# A helical minibinder against type A flavoprotein FprA

The starting design is a 72-residue minibinder that lays two helices across the loops and neighbouring helices of its target, type A flavoprotein FprA.

Target sequence: MPKVVVVYLSTSGNTKAMADAIVDGANSRNADAKAVNFHEAKIEDIIAADAIAIGSSTFHYKMLPPMEKFIENLKKANVAGKVGAAFGSYGWSGEAPVMIAEKMRELGMNVIDPVLRIQYQPTEKDLDECKRLGKDIVSKVKKIAEKPTRAGSGSKLEDASVREVKMGEGGH

Starting design: QQVRYTEEDMRSFEEFARMDERAIRELKEKLERLKGSPEYDYVYRKLKFFILEYEELRELEEEARRILEEQQ

Predicted starting complex, target first:
């Protein structure tokens, strides 16, 4: 049963709603998924997880300091090989999830593209996209577990069906 | 597990809060000029977003300051 931890930076509102929908999507595919505020995220849960999704709003083209510190602490959890995903809402621009995805890749995670970015409050359709992301996370965990030695599996060169979200979503 | 903050982090919270306050002020002024226009509802939705974001920043800042004070 895939273990999925969805970490979000929010006391209420948009990013939490997205995180909950991702959890619903993952659990609909027989995962053990939970959403946790970044303050309450335990490194033990991250170490045990097969996938980590991280959600943060963008503040004037930047991440907030608490999220930067959380990402730095991921280095201690040896997250290489885990499935990664980034998401968030924004007002002007949505760089934070793209920056998070880049840092996850630098740590050796298998990051899902595209990065899920939603302007303003999520609509019902937006939350359906979050549920789909949750399903995609579980599917990727299962795929990696099935084919650890297969040549070309997860190859970035041959991922013509995988779009670099940060390239196609360059706003501002 | 134990998050640590610095005074530089507190200055970042202040910077972001000032940016949100400016956005809120500008959007309120814009709404006054847009009364009766088809753009009013869109700008109002944008204003509500930044008000919520400002509230979230202040809650995060309060928690971060509490943690910083415990470090000292």
């Amino acid at each position: 049963m895939p273990k999925v931890v969805v970490v979000y930076l929010s006391t209420s509102g948009n990013t939490k709603a997205m995180a909950d929908a991702i959890v619903d999507g993952a659990n609909s595919r027989n995962a053990d998924a939970k959403a946790v505020n970044f303050h309450e995220a335990k490194i033990e849960d991250i170490i045990a997880a097969d996938a980590i999704a991280i959600g943060s709003s963008t503040f004037h083209y930047k991440m907030l300091p608490p999220m930067e510190k959380f990402i730095e602490n991921l280095k201690k959890a040896n997250v290489a090989g885990k499935v990664g995903a980034a998401f968030g809402s924004y007002g002007w621009s949505g760089e934070a999830p793209v920056m998070i995805a880049e840092k996850m890749r630098e740590l050796g995670m298998n990051v899902i593209d595209p990065v899920l970015r939603i302007q303003y409050q999520p609509t019902e359709k937006d939350l359906d996209e979050c549920k789909r992301l949750g399903k995609d996370i579980v599917s990727k965990v299962k795929k990696i577990a099935e084919k650890p030695t297969r040549a070309g599996s997860g190859s970035k060169l041959e991922d013509a069906s995988v779009r670099e979200v940060k390239m196609g979503e360059g706003g501002h | 597990q134990q998050v640590r903050y610095t005074e530089e982090d507190m200055r970042s919270f202040e910077e972001f809060a000032r940016m949100d306050e400016r956005a809120i002020r500008e959007l309120k002024e814009k709404l006054e000029r847009l009364k009766g226009s088809p753009e009013y509802d869109y700008v109002y939705r944008k204003l509500k977003f930044f008000i919520l974001e400002y509230e979230e920043l202040r809650e995060l800042e309060e928690e971060a300051r509490r943690i910083l004070e415990e470090q000292q």

Binder helix 1 runs from target Pro65 and Pro66 past Phe59 and His60 to Trp92. Helix 2 returns from target Tyr120 and Gly91, over Phe59, to Leu9. All structures and outcomes here are computed, not measured, and real binding may differ.

## Around target Phe59 and His60

Trial 1 makes M19R in helix 1, where the methionine rests on target His60. Predicted affinity is similar to that of the starting design, which remains the running best. Arginine keeps the contact, suggesting that either long side chain can serve.

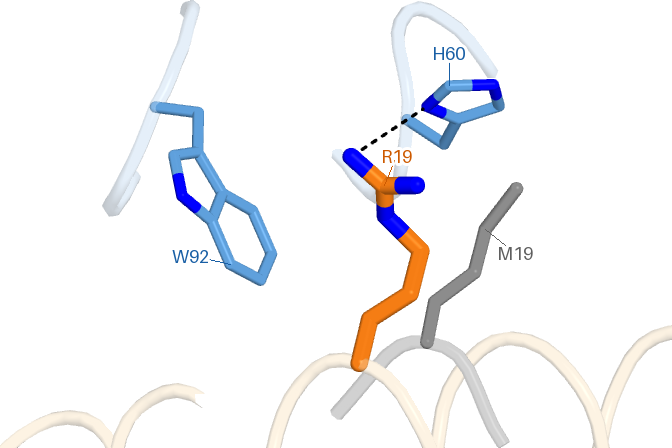
M19R beside target His60 and Trp92, with the old side chain gray, the new one orange and target residues blue. The close-ups each come from a single predicted structure, whose polar contacts are dashed; the text follows the consensus of the predictions, so the two can differ.

Trial 2 makes E53K in helix 2, reversing the charge of a glutamate lying against target Phe59. All told, the variant is expected to bind no differently and is not kept. The lysine cannot be placed reliably, so contacts offer no explanation.

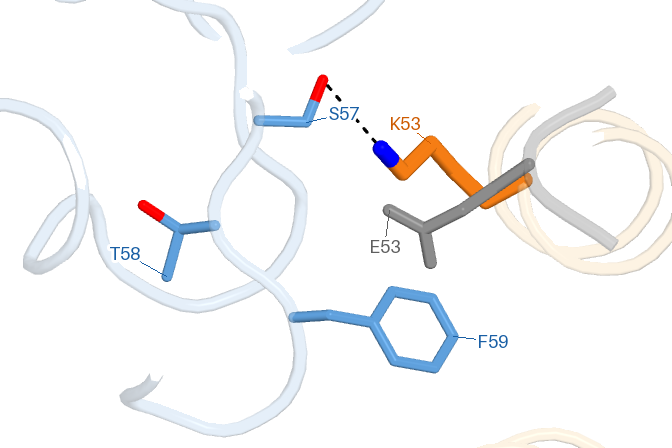
E53K beside target Ser57, Thr58 and Phe59.

Trial 3 pairs D20Y with L60I. The aspartate only grazes target Phe59, while the leucine meets target Leu9 and Phe38. The binder bearing both outperforms the running best in the prediction and takes its place. Binder Tyr20 lies against target Phe59 and Trp92, and binder Ile60 against target Leu9, Leu64 and Pro66. A ring plausibly suits aromatic neighbours better than a carboxylate does, although neither replacement is tested alone.

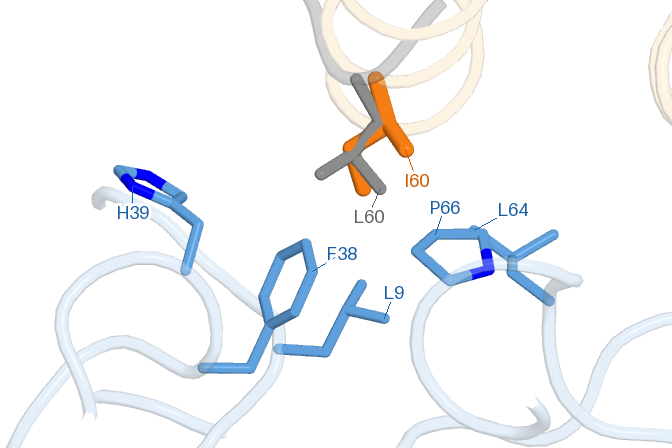
L60I among target Leu9, Phe38, His39, Leu64 and Pro66.

## Along target Pro65, Pro66 and Lys69

Trial 4 makes R4K in the binder's opening loop, where the arginine's backbone hydrogen-bonds to target Lys69. Computed affinity is similar, and the running best stands. The new lysine only brushes that residue, so the bond probably contributes little.

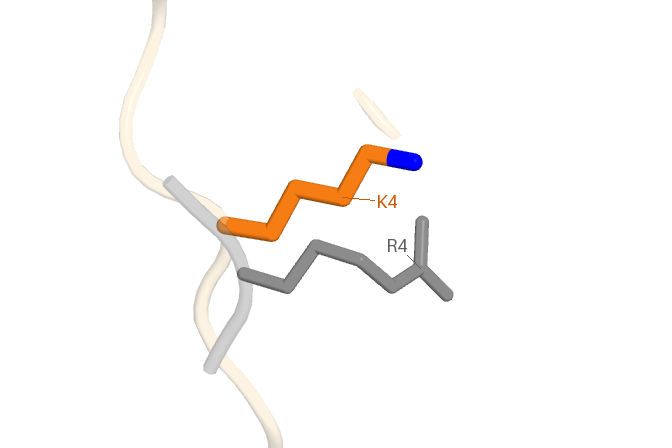
R4K, with no target residue near enough to draw.

Trial 5 combines F13Q and F50Y. Binder Phe13 covers target Leu64, Pro65 and Pro66, and binder Phe50 covers target Gly91 and Trp92. Overall, the variant is predicted to bind far more weakly. No dependable pose emerges. Both replacements bring polar groups to largely nonpolar contacts, and either could be responsible.

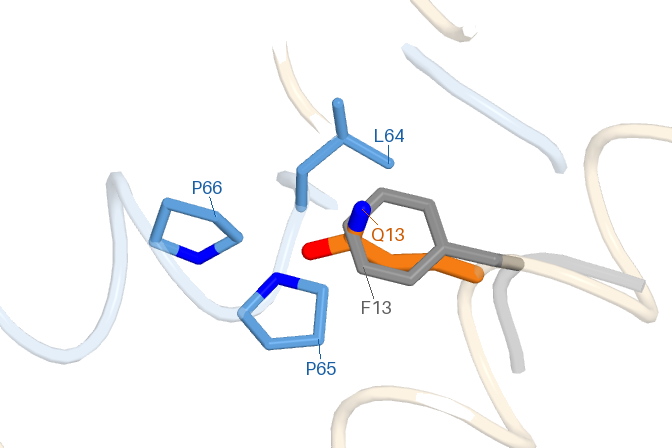
F13Q beside target Leu64, Pro65 and Pro66.

Trial 6 makes Y5H, D9E and A23T. The tyrosine touches target Pro66 and Lys69, the aspartate touches target Pro65 and forms a salt bridge with Lys69, and the alanine meets target Trp92. This binder underperforms the running best in the prediction. Its placement is uncertain, and disturbed packing near the target prolines is only one possible cause.

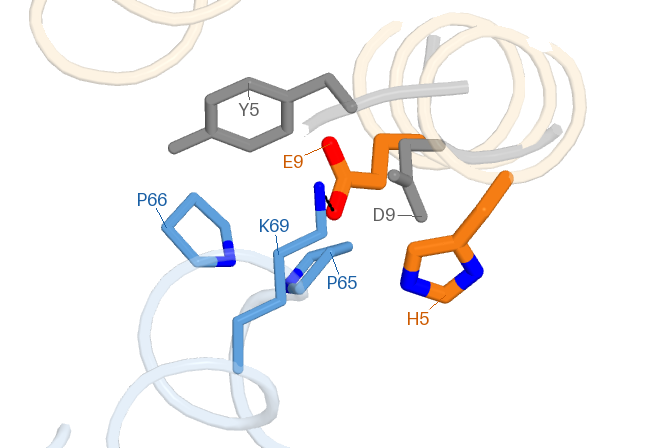
D9E and Y5H near target Pro65, Pro66 and Lys69.

## Helix 2 against target Gly91, Trp92 and Tyr120

Trial 7 makes F49I, replacing a ring that contacts target Asn14, Tyr90, Gly91 and Tyr120. Predicted affinity is higher, and the variant becomes the running best. Binder Ile49 fits against target Gly91, Trp92 and Tyr120, and the pose shifts. The binder's opening loop gives up contacts with target Lys69 and gains others with Phe38, Glu40 and Ile43. The smaller, branched side chain may let the whole binder settle more favorably.

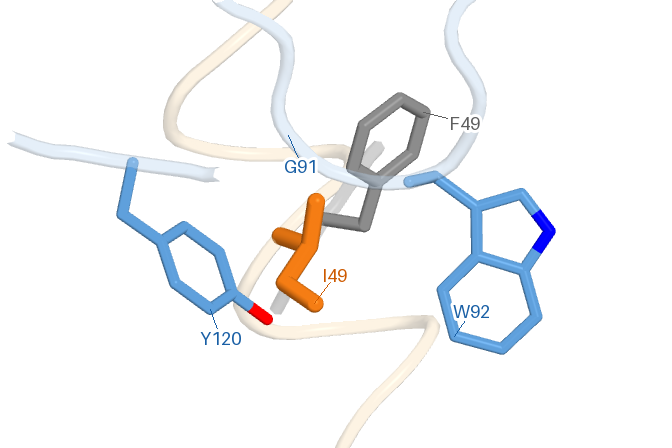
F49I with target Gly91, Trp92 and Tyr120, the old binder superimposed on the new pose.

Trial 8 makes E53Y. In the running best, this glutamate now hydrogen-bonds to the backbone of target Trp92. All told, the variant is expected to bind far more weakly. It has no well-defined pose; a bulky ring probably cannot reproduce the carboxylate's bond.

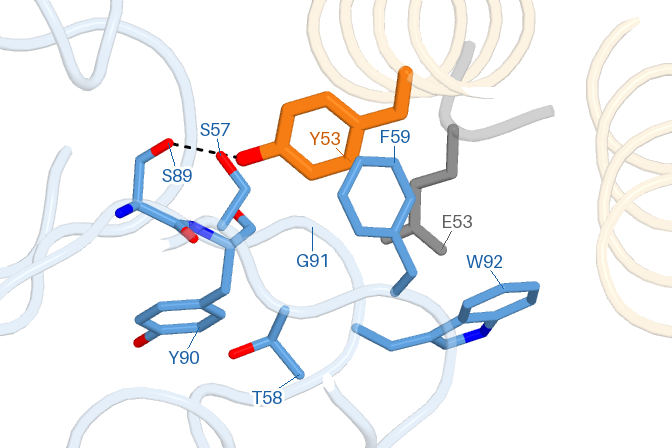
E53Y near target Phe59, Tyr90, Gly91 and Trp92.

Trial 9 combines R4N, I49A and E53K. The arginine skims target Lys69, the isoleucine meets target Gly91, Trp92 and Tyr120, and the glutamate holds the target Trp92 backbone. The binder bearing them falls far short of the running best in the prediction. Binder Asn4 grazes target His39, and binder Ala49 no longer reaches target Trp92. Binder Lys53 bonds instead to the backbone of target Thr58. The loosened hold on target Trp92 may outweigh that new bond.

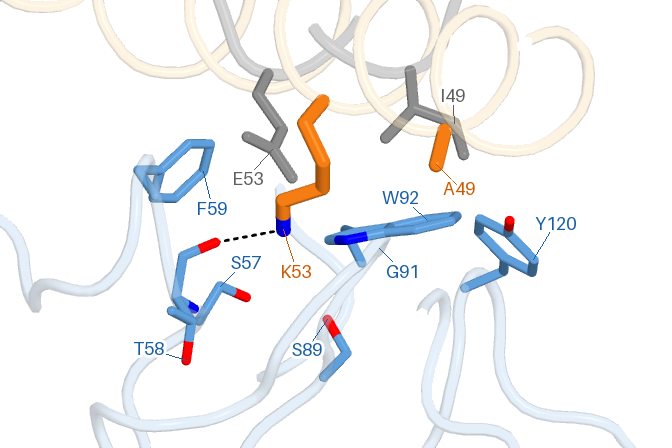
E53K and I49A near target Thr58, Phe59, Gly91, Trp92 and Tyr120.

Trial 10 makes I49F, E53D and I60L. The first two positions engage target Trp92, while binder Ile60 touches target Leu9, Phe59 and Leu64. Modelled affinity is far lower than that of the running best. The pose shifts, several starting contacts return, and binder Asp53 merely brushes target Phe59. Aspartate may be too short for the backbone bond, and phenylalanine reverses the replacement favored in trial 7.

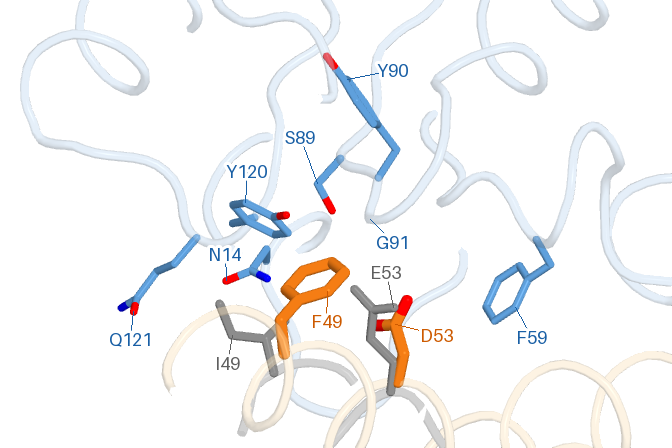
I49F and E53D near target Phe59, Tyr90, Gly91 and Tyr120, the old binder superimposed on the new pose.

## Helix 2 beside target Leu9 and Thr11

Trial 11 pairs E53H with E59S, replacing the glutamates that hydrogen-bond to the target Trp92 backbone and to target Thr11, respectively. Altogether, the variant is predicted to bind far more weakly. Neither new side chain can be located with confidence, and the loss of either bond could contribute.

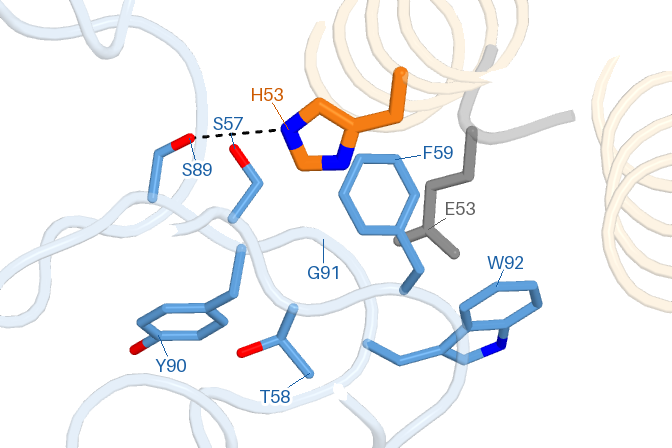
E53H near target Phe59, Tyr90, Gly91 and Trp92.

Trial 12 makes Y20W and E56R. Both old residues lean on target Phe59; the tyrosine also bonds to the backbone of target His60, and the glutamate to that of target Thr11. This binder is computed to underperform the running best by a wide margin. In a shifted pose, the tryptophan touches target Phe59 and the arginine target Thr11, but both backbone bonds are gone. Added bulk seems a poor substitute for them.

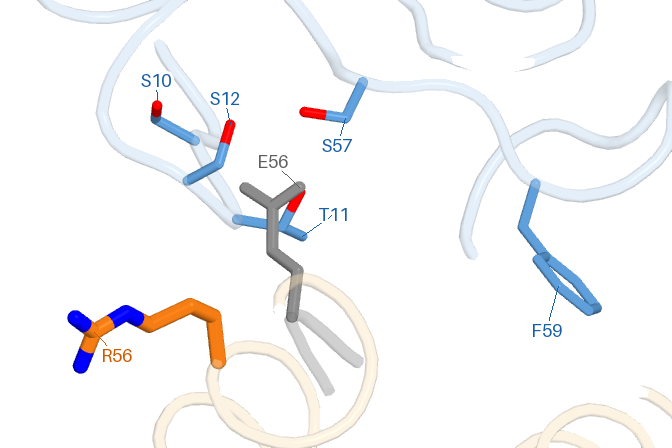
E56R beside target Ser10, Thr11, Ser12, Ser57 and Phe59.

Trial 13 combines I49T, E56D and I60M. Binder Ile49 sits by target Trp92, binder Glu56 bonds to the target Thr11 backbone, and binder Ile60 covers target Leu9, Phe59 and Leu64. Expected affinity is far lower. No reliable pose results. Threonine's smaller nonpolar surface or aspartate's shorter reach might be responsible, though the methionine cannot be excluded.

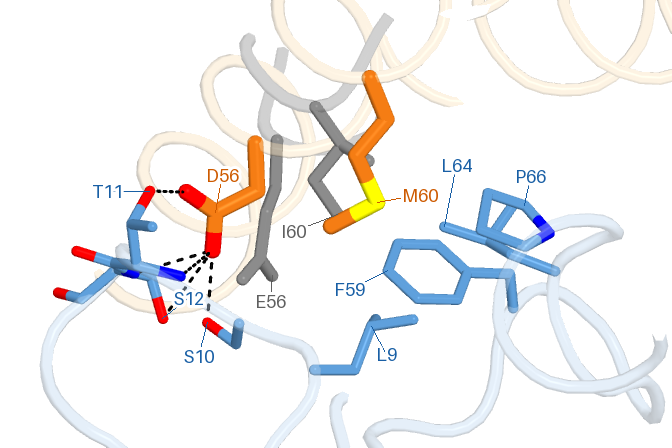
E56D and I60M near target Leu9, Thr11, Phe59 and Leu64.

## The edge around target His39 and Glu40

Trial 14 makes F13Y, I60L and I67V. Binder Phe13 rests on target Pro66, binder Ile60 on target Leu9, Phe59 and Leu64, and binder Ile67 on target His39. All told, the variant is predicted to bind more strongly and becomes the running best. The tyrosine and valine keep their predecessors' partners, the leucine trades target Leu64 for Thr11, and binder Phe50 gains target Tyr61. These conservative replacements may refine the fit, but the contacts single out no cause.

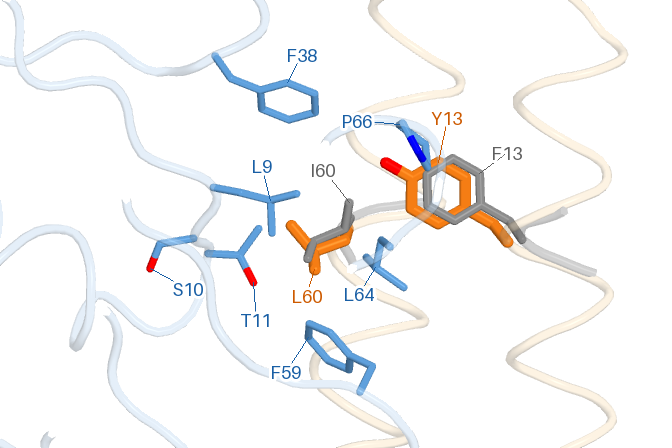
I60L and F13Y near target Leu9, Thr11, Phe59, Leu64 and Pro66.

Trial 15 pairs Q2G with M19R. The glutamine lies against target Glu40 and bonds to its backbone, and the methionine touches target His60. The binder bearing both performs like the running best in the prediction and is not kept. The glycine grazes target Ala41, while the arginine stays on target His60, close to the like charge of Lys62. The glutamine's bond appears dispensable.

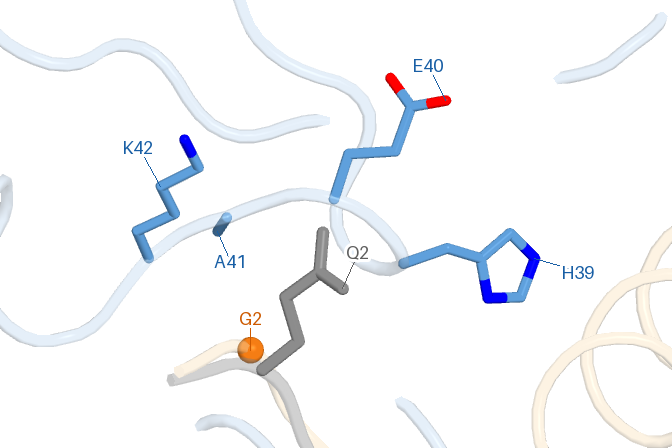
Q2G beside target His39, Glu40, Ala41 and Lys42.

Trial 16 makes Q2G, K30A and I49F. The glutamine holds target Glu40, the lysine has no consistent target partner, and the isoleucine meets target Gly91, Trp92 and Tyr120. Predicted affinity is far lower. The pose is unresolved. Trial 7 makes the phenylalanine the likeliest cause, although K30A is never tested alone.

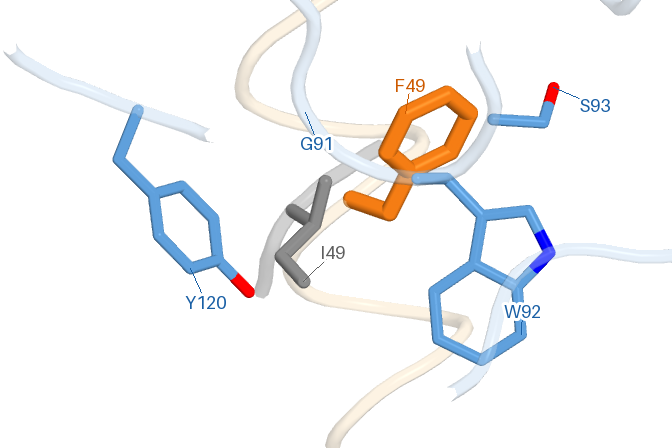
I49F with target Gly91, Trp92, Ser93 and Tyr120, the variant superimposed on the earlier design's pose.

Trial 17 combines Q2G, Y5L and A23S. The glutamine holds target Glu40, the tyrosine bonds to target His39 and touches Pro66, and the alanine scarcely reaches target His60. Overall, the variant is expected to bind more strongly and is carried forward. The glycine skims target Ala41 and Lys42, the leucine rests on target His39, and the serine hydrogen-bonds to target His60. Binder Arg45 also gains contact with target Trp92. The serine's bond is a plausible contributor, but its effect is not isolated.

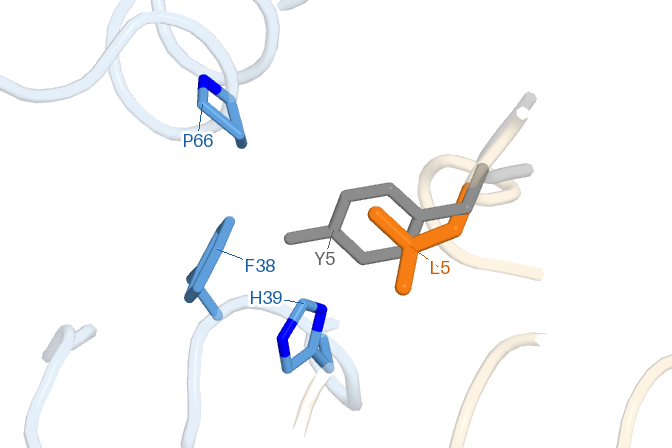
Y5L beside target Phe38, His39 and Pro66.

## The interface as a whole

The best design overall carries Q2G, Y5L, F13Y, D20Y, A23S, F49I and I67V. It is predicted to bind far better than the start, with a confidently modelled interface.

Final design: QGVRLTEEDMRSYEEFARMYERSIRELKEKLERLKGSPEYDYVYRKLKIFILEYEELRELEEEARRVLEEQQ

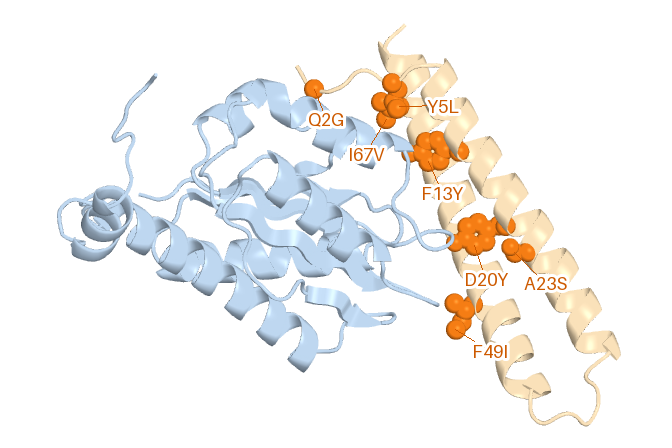
The final complex, with the target pale blue, the binder pale orange and side chains that differ from the start as orange spheres.

The predictions favor nonpolar cover over target Phe59, Trp92 and the Leu64 to Pro66 stretch, supplied by aromatic binder residues at 13, 16, 20 and 50 and aliphatic ones at 49, 57 and 60. The clearest preferences, each backed by a single replacement, are isoleucine over phenylalanine at binder position 49 and, alongside it, glutamate over tyrosine at 53, where it reaches the target Trp92 backbone. Combined replacements more tentatively favor binder Tyr20 and Ser23 for bonding to target His60, and glutamate at 56. Binder positions 2, 4 and 19 tolerate the changes made in otherwise comparable designs, and 60 accommodates leucine or isoleucine.

Once Ile49 is in the binder, the predictions disfavor every tested variant that replaces it, Glu53 or Glu56. They also argue against pairing glutamine at binder position 13 with tyrosine at 50.